The target is a GIY-YIG domain-containing protein from the bacterial candidate phyla, and the sequence used may be just one domain of it.

Target: MEEQIYAVYIMTNFENTTLYTGFSSQLKQRIWQHKQKLVPGFTQKYNLTKLVYFEVGDDYDSTLAREKQIKAGSRADKIKLIESKNPKWLDFYDEL

Starting nanobody: EVQLVESGGGLVQAGGSLRLSCVASGIDISSHEMAWYRQPPGNERDWVATIEDDDTFYADSVKGRFTVSRDNAKNTLYLQMNSLEPEDTATYYCWDSFFFIWGQGTLVTVSS

This is the structural model for those sequences.
């Protein structure tokens, strides 16, 4: 049986002005969908195509709780979190 | 097992209304981005509506007539379809962004 990995992630636009927090069981495929704008919605509307942060876990409920915590945080909280691992705001997609 | 099951489709006259349901089992969809798609006979699948938290998005062809919503207590996604037109005839599918899964679909036929 394959071990299931879950991820919480933050997407942004080229200018780093709008942040989106998401949650997925298939991070690479989900980010690809965002980049291709295949599911019209928030990230398509605001052109959020850059993956700037992610965390992984092996428990659905814990990972969901973490996503809610990050989503509820201020913009400053999210920036602090992003810059703690990604001070240059690089797109992590190719590292997946 | 994670499943989505659509229901509520049927035959309806133009101008009528239907409400489709998508019941999820094996997962809690309350925090997932979910969408409705439809596939008209002999055509490609088209996006209809998306819901994430309280934000909703609609295709231009259904805006003002269709409403996507969900009931977290029932773990169910809904599509309220009003002012139906023959061009709305299609198999309607719900989709879950978290697991990348589709339901089996429910057929809606709108007659003139």
């Amino acid at each position: 049986m394959e071990e299931q990995i879950y991820a919480v992630y933050i997407m942004t636009n080229f200018e780093n002005t709008t942040l989106y927090t998401g949650f997925s069981s298939q991070l690479k495929q989900r980010i690809w969908q965002h980049k291709q704008k295949l599911v019209p919605g928030f990230t398509q509307k605001y052109n959020l195509t850059k993956l700037v942060y992610f965390e992984v876990g092996d428990d659905y409920d814990s990972t969901l709780a973490r996503e809610k915590q990050i989503k509820a945080g201020s913009r400053a909280d999210k920036i602090k979190l992003i810059e703690s691992k990604n001070p240059k705001w690089l797109d992590f997609y190719d590292e997946l | 097992e994670v499943q989505l099951v659509e229901s509520g489709g049927g035959l309806v006259q133009a101008g009528g209304s239907l409400r489709l349901s998508c019941v999820a089992s094996g997962i809690d969809i309350s925090s997932h981005e979910m969408a409705w798609y439809r596939q008209p006979p002999g055509n490609e699948r088209d996006w209809v509506a998306t819901i994430e938290d309280d934000d909703t998005f609609y295709a231009d062809s259904v805006k003002g007539r269709f409403t996507v919503s969900r009931d977290n207590a029932k773990n169910t996604l809904y599509l309220q379809m009003n002012s139906l037109e023959p061009e709305d005839t299609a198999t309607y599918y719900c989709w879950d962004s978290f697991f990348f899964i589709w339901g089996q679909g429910t057929l809606v036929t709108v007659s003139s």

The target's site spans helices (including Arg30, Gln33, Phe42 and Tyr60), strands (including Tyr20 and Phe23) and loops (including Ser25 and Pro40). Numbering is sequential along each chain, not by an antibody scheme. All structures and binding outcomes here are computed, not measured in the lab. Each round makes substitutions in the current lead, initially the starting nanobody, and is compared with it.

Round 1 combines Glu33Asp in CDR1 with Thr50Val and Glu52Arg in CDR2, and the variant ranks lower. In the lead, Glu33 forms a salt bridge with target Arg30, while Thr50 and Glu52 hydrogen-bond to the target's Pro40 backbone and Tyr20, respectively. The variant has no reliable pose, so its contacts are unknown. A shorter acid, a lost hydroxyl or a reversed charge could each be responsible.

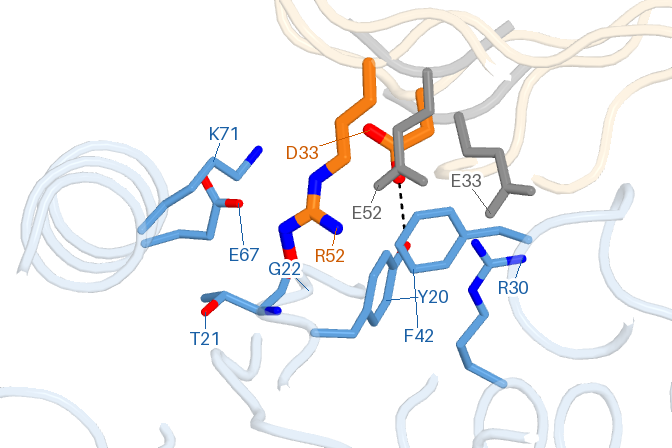
Glu52Arg and Glu33Asp near target Tyr20, Arg30 and Phe42, with old side chains gray, new ones orange and target residues blue. Dashes in these pictures mark polar contacts in a single prediction; the discussion ignores those that don't recur across predictions.

With His32Asp and Phe57Leu in round 2, predicted binding is reduced. The lead's His32 hydrogen-bonds to target Tyr60, and its Phe57 rests on target Gly41 and Phe42. No dependable complex emerges, perhaps because neither smaller side chain can take over the role of a ring.

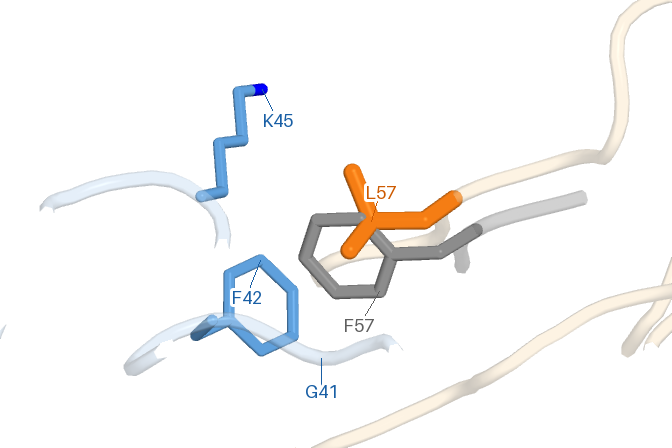
Phe57Leu beside target Gly41, Phe42 and Lys45.

Round 3 tries Glu33Arg, Asp55Asn and Ser97Met, and predicted affinity falls. Binder Asp55 has no stable contact to lose, and Ser97 in CDR3 only grazes target Arg30. The variant cannot be placed with confidence, but the likeliest problem is that Arg33 puts a positive charge where an acid paired with Arg30.

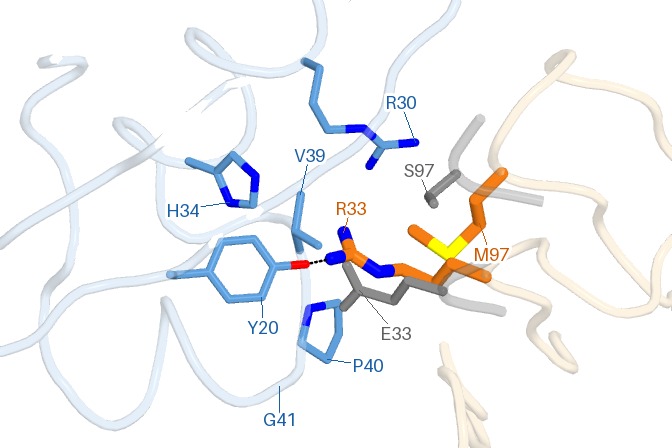
Glu33Arg and Ser97Met near target Tyr20, Arg30 and Val39.

Round 4 brings Asp53Pro and Asp55Met to CDR2, and the variant ranks higher, becoming the current lead. Pro53 gives up the salt bridge to target Lys71, and Met55 just brushes target Phe42. Binder Glu52 leaves target Tyr20 for a hydrogen bond to the Phe42 backbone, while Glu33 gains one to Tyr20. Binder Phe98 loses target Tyr6 but adds a backbone-to-backbone hydrogen bond with Ser25. Since the new side chains touch so little, the benefit may come from this rearrangement.

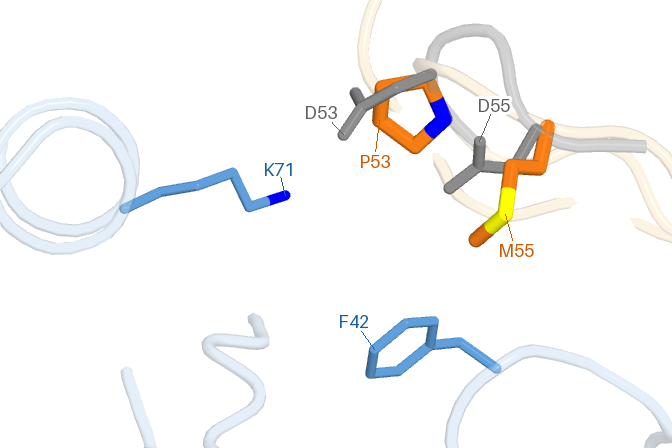
Asp53Pro and Asp55Met with target Phe42 and Lys71.

Glu33Ser and Ser97Val, in round 5, are predicted to destabilize the complex severely. The lead's Glu33 now engages both Tyr20 and Arg30 of the target, and its Ser97 lies against Arg30. No convincing pose remains. Serine is uncharged and probably too short to replace the glutamate, though the two substitutions are not tested apart.

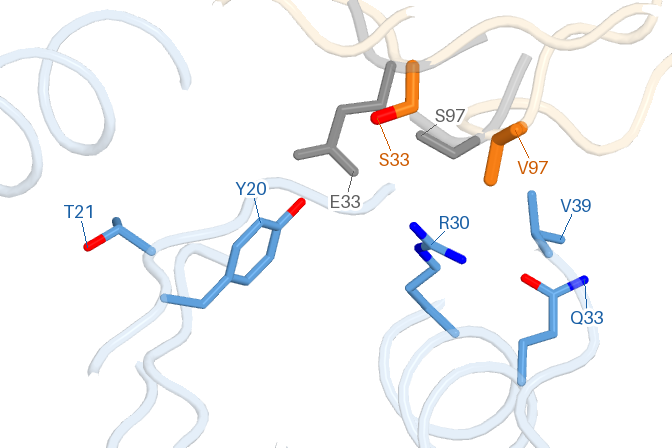
Glu33Ser and Ser97Val near target Tyr20, Arg30 and Gln33.

Round 6 repeats Glu33Ser and Ser97Val and adds Phe99Leu, and it too ranks far below the lead. The extra substitution removes a ring that packs against target Tyr6 and Tyr60. The pose is again uncertain, and because the pair fares badly alone, little can be learned about leucine.

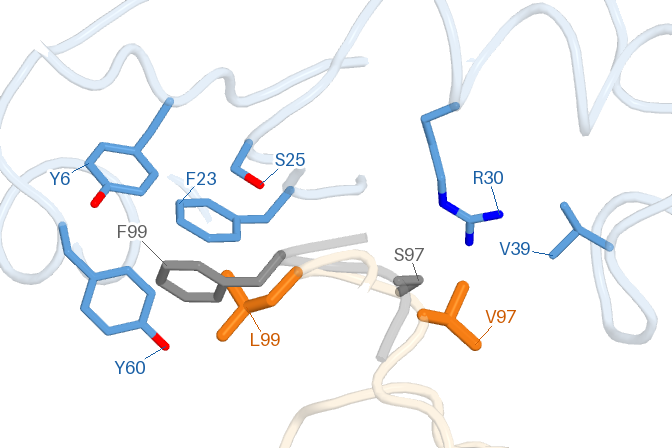
Phe99Leu and Ser97Val near target Tyr6, Arg30 and Tyr60.

In round 7, CDR3 takes Ser97Val, Phe98Val and Phe99Leu, and predicted binding is improved, so all three carry forward. Val97 still lies against target Arg30. Val98 loses target Leu64 but keeps Phe23 and the backbone hydrogen bonds to Ser25. Leu99 trades packing on Tyr6 and Tyr60 for its own backbone bond to Ser25. Elsewhere, binder Ile27 reaches Tyr60, and Trp95 loosens from target Gln33 and Val39. No single substitution can be credited, but the tolerance of Val97 and Leu99 here points toward Glu33Ser as the earlier liability.

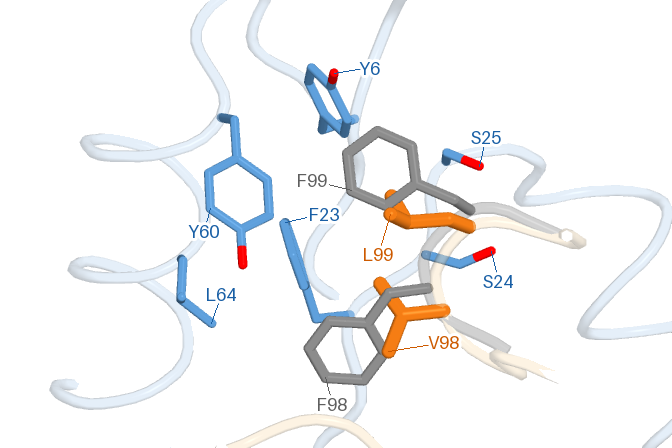
Phe98Val and Phe99Leu with target Tyr6, Phe23, Ser25 and Tyr60.

Round 8, with Ser31Gln, Val98Asn and Phe100His, is expected to reduce affinity. Gln31 packs against target Lys68, which serine hardly touched. Asn98 keeps valine's contacts and adds a hydrogen bond to the target's Phe23 backbone, and binder Trp95 and Val97 pick up target Val39. However, Phe100 covered target Gln26, Gln29, Arg30 and Gln33, whereas the smaller, more polar His100 retains only Gln26. That loss plausibly outweighs the gains.

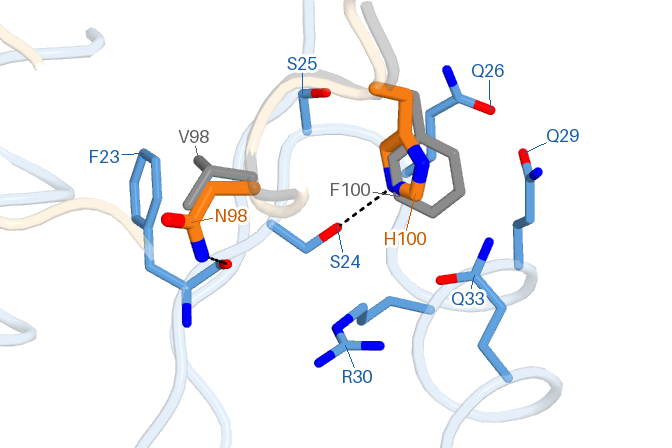
Phe100His and Val98Asn with target Phe23, Ser25, Gln26, Gln29, Arg30 and Gln33.

Asp28Asn, Phe57Tyr and Leu99Phe make up round 9, and predicted affinity falls sharply. In the lead, Asp28 skims target Tyr60, Phe57 covers target Gly41, Phe42 and Lys45, and Leu99 bonds to Ser25 through its backbone. The variant has no trustworthy pose. Earlier leads accommodate Phe99, so the added hydroxyl at 57 or the lost charge at 28 seems more suspect.

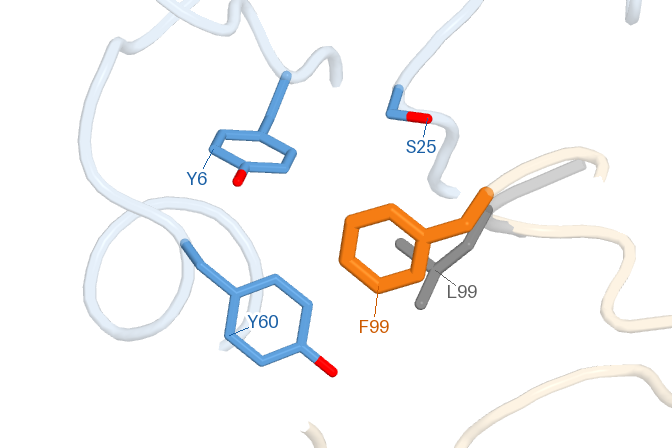
Leu99Phe near target Tyr6, Ser25 and Tyr60.

Round 10 introduces Val98Lys, Leu99Met and Phe100Trp, and the variant ranks much lower. These positions hold the lead against target Phe23, Ser25 and the patch around Arg30, and the variant finds no clear placement. A charge beside Phe23 or a bulkier ring at 100 might disturb that fit.

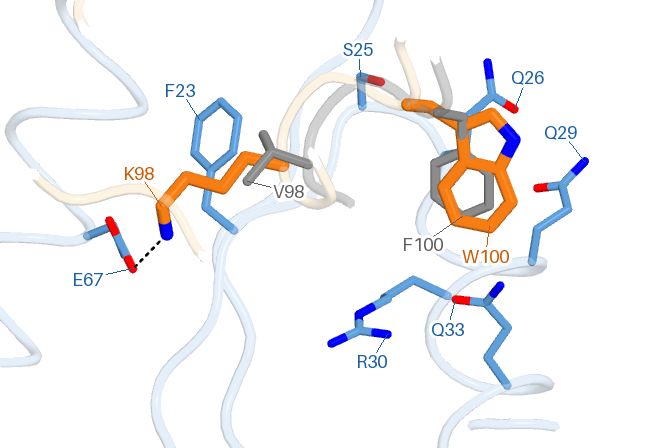
Phe100Trp and Val98Lys near target Phe23, Ser25, Gln29 and Arg30.

With Glu33Pro, Glu52Ala and Phe100Tyr in round 11, predicted binding is greatly reduced. The first two remove the acids that bond to target Tyr20, Arg30 and the Phe42 backbone. That could be enough to explain the lack of a credible pose, leaving the effect of tyrosine unclear.

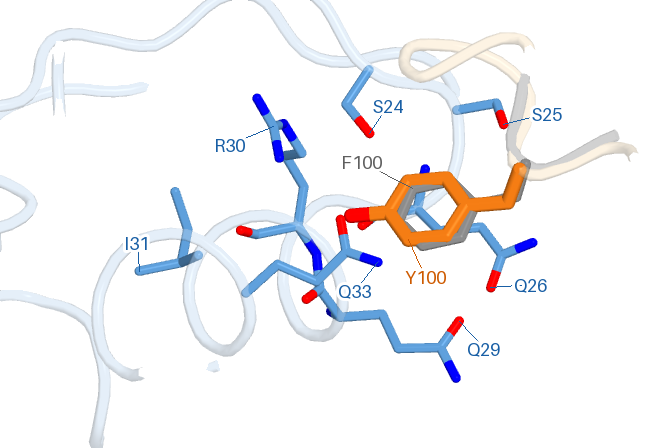
Phe100Tyr, laid onto the earlier design's pose, near target Gln26, Gln29, Arg30 and Gln33.

Round 12 tests Thr50Leu, Val97Ile and Phe100Leu, which are predicted to destabilize the complex strongly. Leu50 lacks the hydroxyl to bond to the target's Pro40 backbone, Ile97 adds bulk beside target Arg30, and Leu100 offers less flat surface than phenylalanine. Without a settled pose, these possible costs cannot be separated.

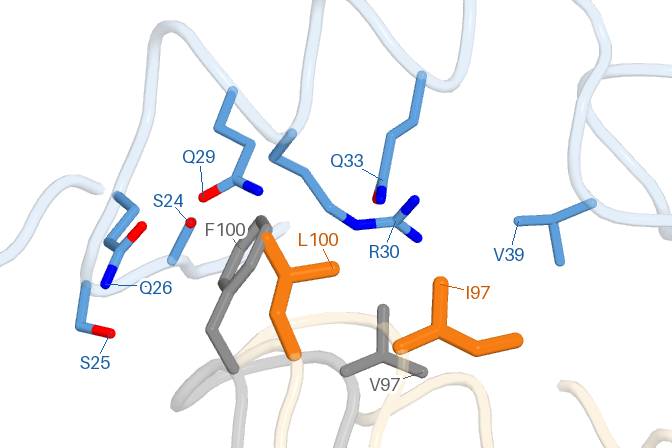
Phe100Leu and Val97Ile near target Gln26, Gln29, Arg30 and Val39.

The round 13 variant, with Thr50Tyr and Trp95Val, ranks far lower. The lead's Trp95 only grazes target Gln33 and Val39, while Thr50 makes a hydrogen bond to Pro40. The complex is no longer well defined. Tyrosine probably holds its hydroxyl too far out to replace threonine, though losing the large ring at 95 may also matter.

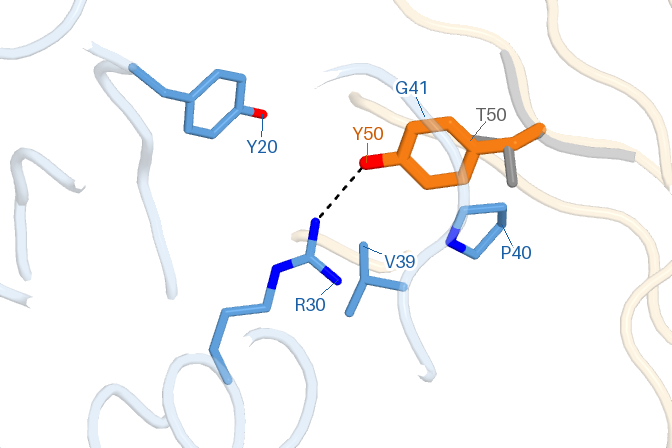
Thr50Tyr near target Val39, Pro40 and Gly41.

Round 14 pairs Val97Ala with Phe100Tyr, and predicted affinity drops steeply. Both of the lead's residues pack against target Arg30, and the variant yields no reliable pose. Trimming one while adding a hydroxyl to the other may spoil a close fit.

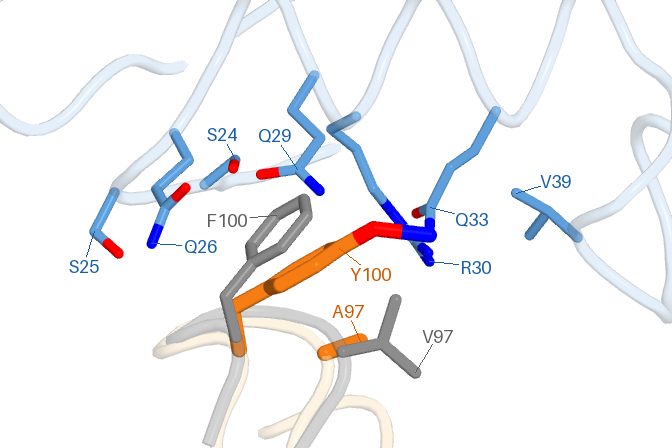
Phe100Tyr and Val97Ala near target Gln29, Arg30, Gln33 and Val39.

His32Trp and Phe100Ser, in round 15, are expected to reduce affinity greatly. His32 both packs against and hydrogen-bonds to target Tyr60, an arrangement tryptophan may be too large to copy. Serine cannot cover the surface that Phe100 does. The variant's placement is uncertain, and either change could be the cause.

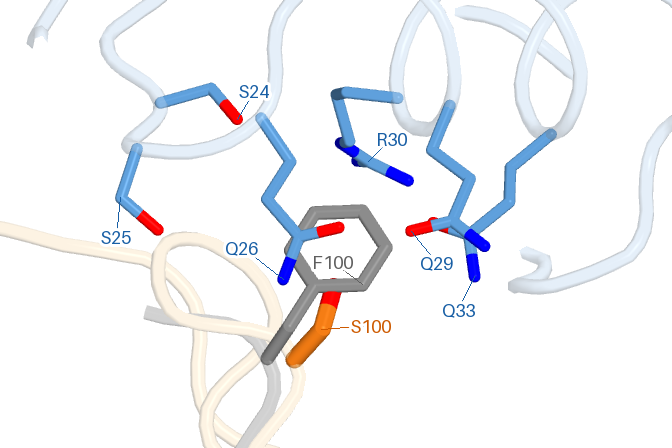
Phe100Ser, laid onto the earlier design's pose, near target Gln26, Gln29, Arg30 and Gln33.

Round 16 makes Trp95Tyr and Leu99Phe, and predicted affinity rises substantially, giving a new lead. Tyr95 hydrogen-bonds to target Gln33, which tryptophan scarcely reached. Phe99 packs against target Tyr6, Ser25 and Tyr60 in place of leucine's backbone bond. Binder Ile27 leaves Tyr60, while Ser31 packs on target Leu64 and hydrogen-bonds to Lys68. A well-placed hydroxyl and restored aromatic packing may both contribute.

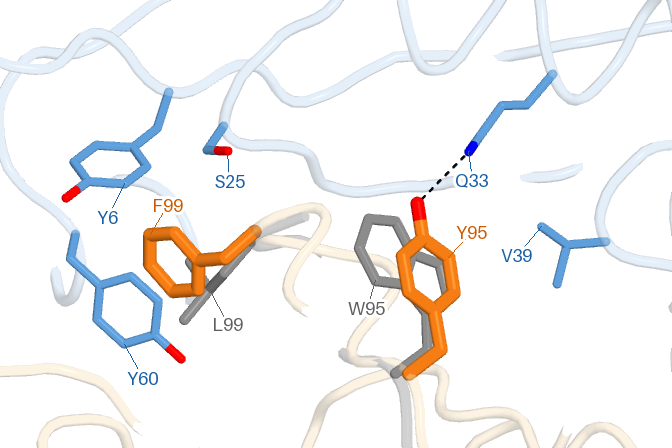
Leu99Phe and Trp95Tyr with target Tyr6, Ser25, Gln33 and Tyr60.

This last lead is the best design overall, with a confidently predicted interface and a rank far above the start. It carries Asp53Pro, Asp55Met, Trp95Tyr, Ser97Val and Phe98Val.

Final nanobody: EVQLVESGGGLVQAGGSLRLSCVASGIDISSHEMAWYRQPPGNERDWVATIEPDMTFYADSVKGRFTVSRDNAKNTLYLQMNSLEPEDTATYYCYDVVFFIWGQGTLVTVSS

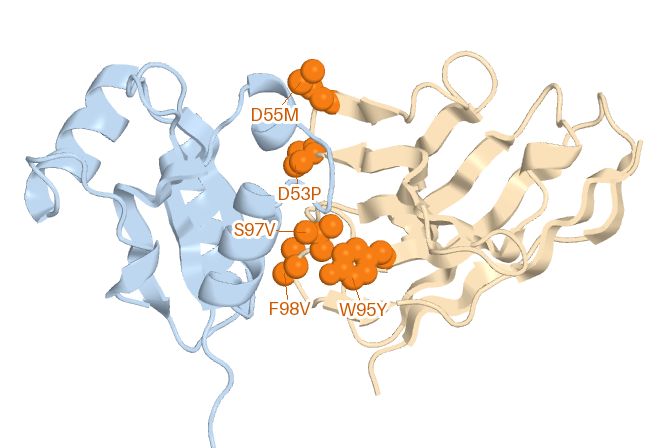
The final complex, with the target pale blue, the binder pale orange and side chains that differ from the start as orange spheres.

For this target, the predictions favor glutamate at binder position 33, facing target Arg30 and Tyr20, and phenylalanine at 100, spread over Gln26, Gln29, Arg30 and Gln33. The rest of CDR3 does best with tyrosine at 95 for Gln33, valines at 97 and 98 against Arg30 and Phe23, and phenylalanine at 99 against Tyr6 and Tyr60. The backbone at 98 pairs with target Ser25.

Around target Pro40 and Phe42, they favor hydrogen-bonding Thr50 and Glu52 and nonpolar Met55 and Phe57, with Pro53 replacing a dispensable salt bridge. Binder Ser31 and His32 supply hydrogen bonds to target Lys68 and Tyr60. Framework Tyr37 and Trp47, never varied, meet the target's Leu38 backbone and Pro40.

The predictions argue against removing or shortening the acid at 33, swapping the ring at 100, or replacing His32, Thr50, Glu52 or Phe57. Every variant that does so ranks lower, although each also carries other substitutions, so the role of any one position remains an inference.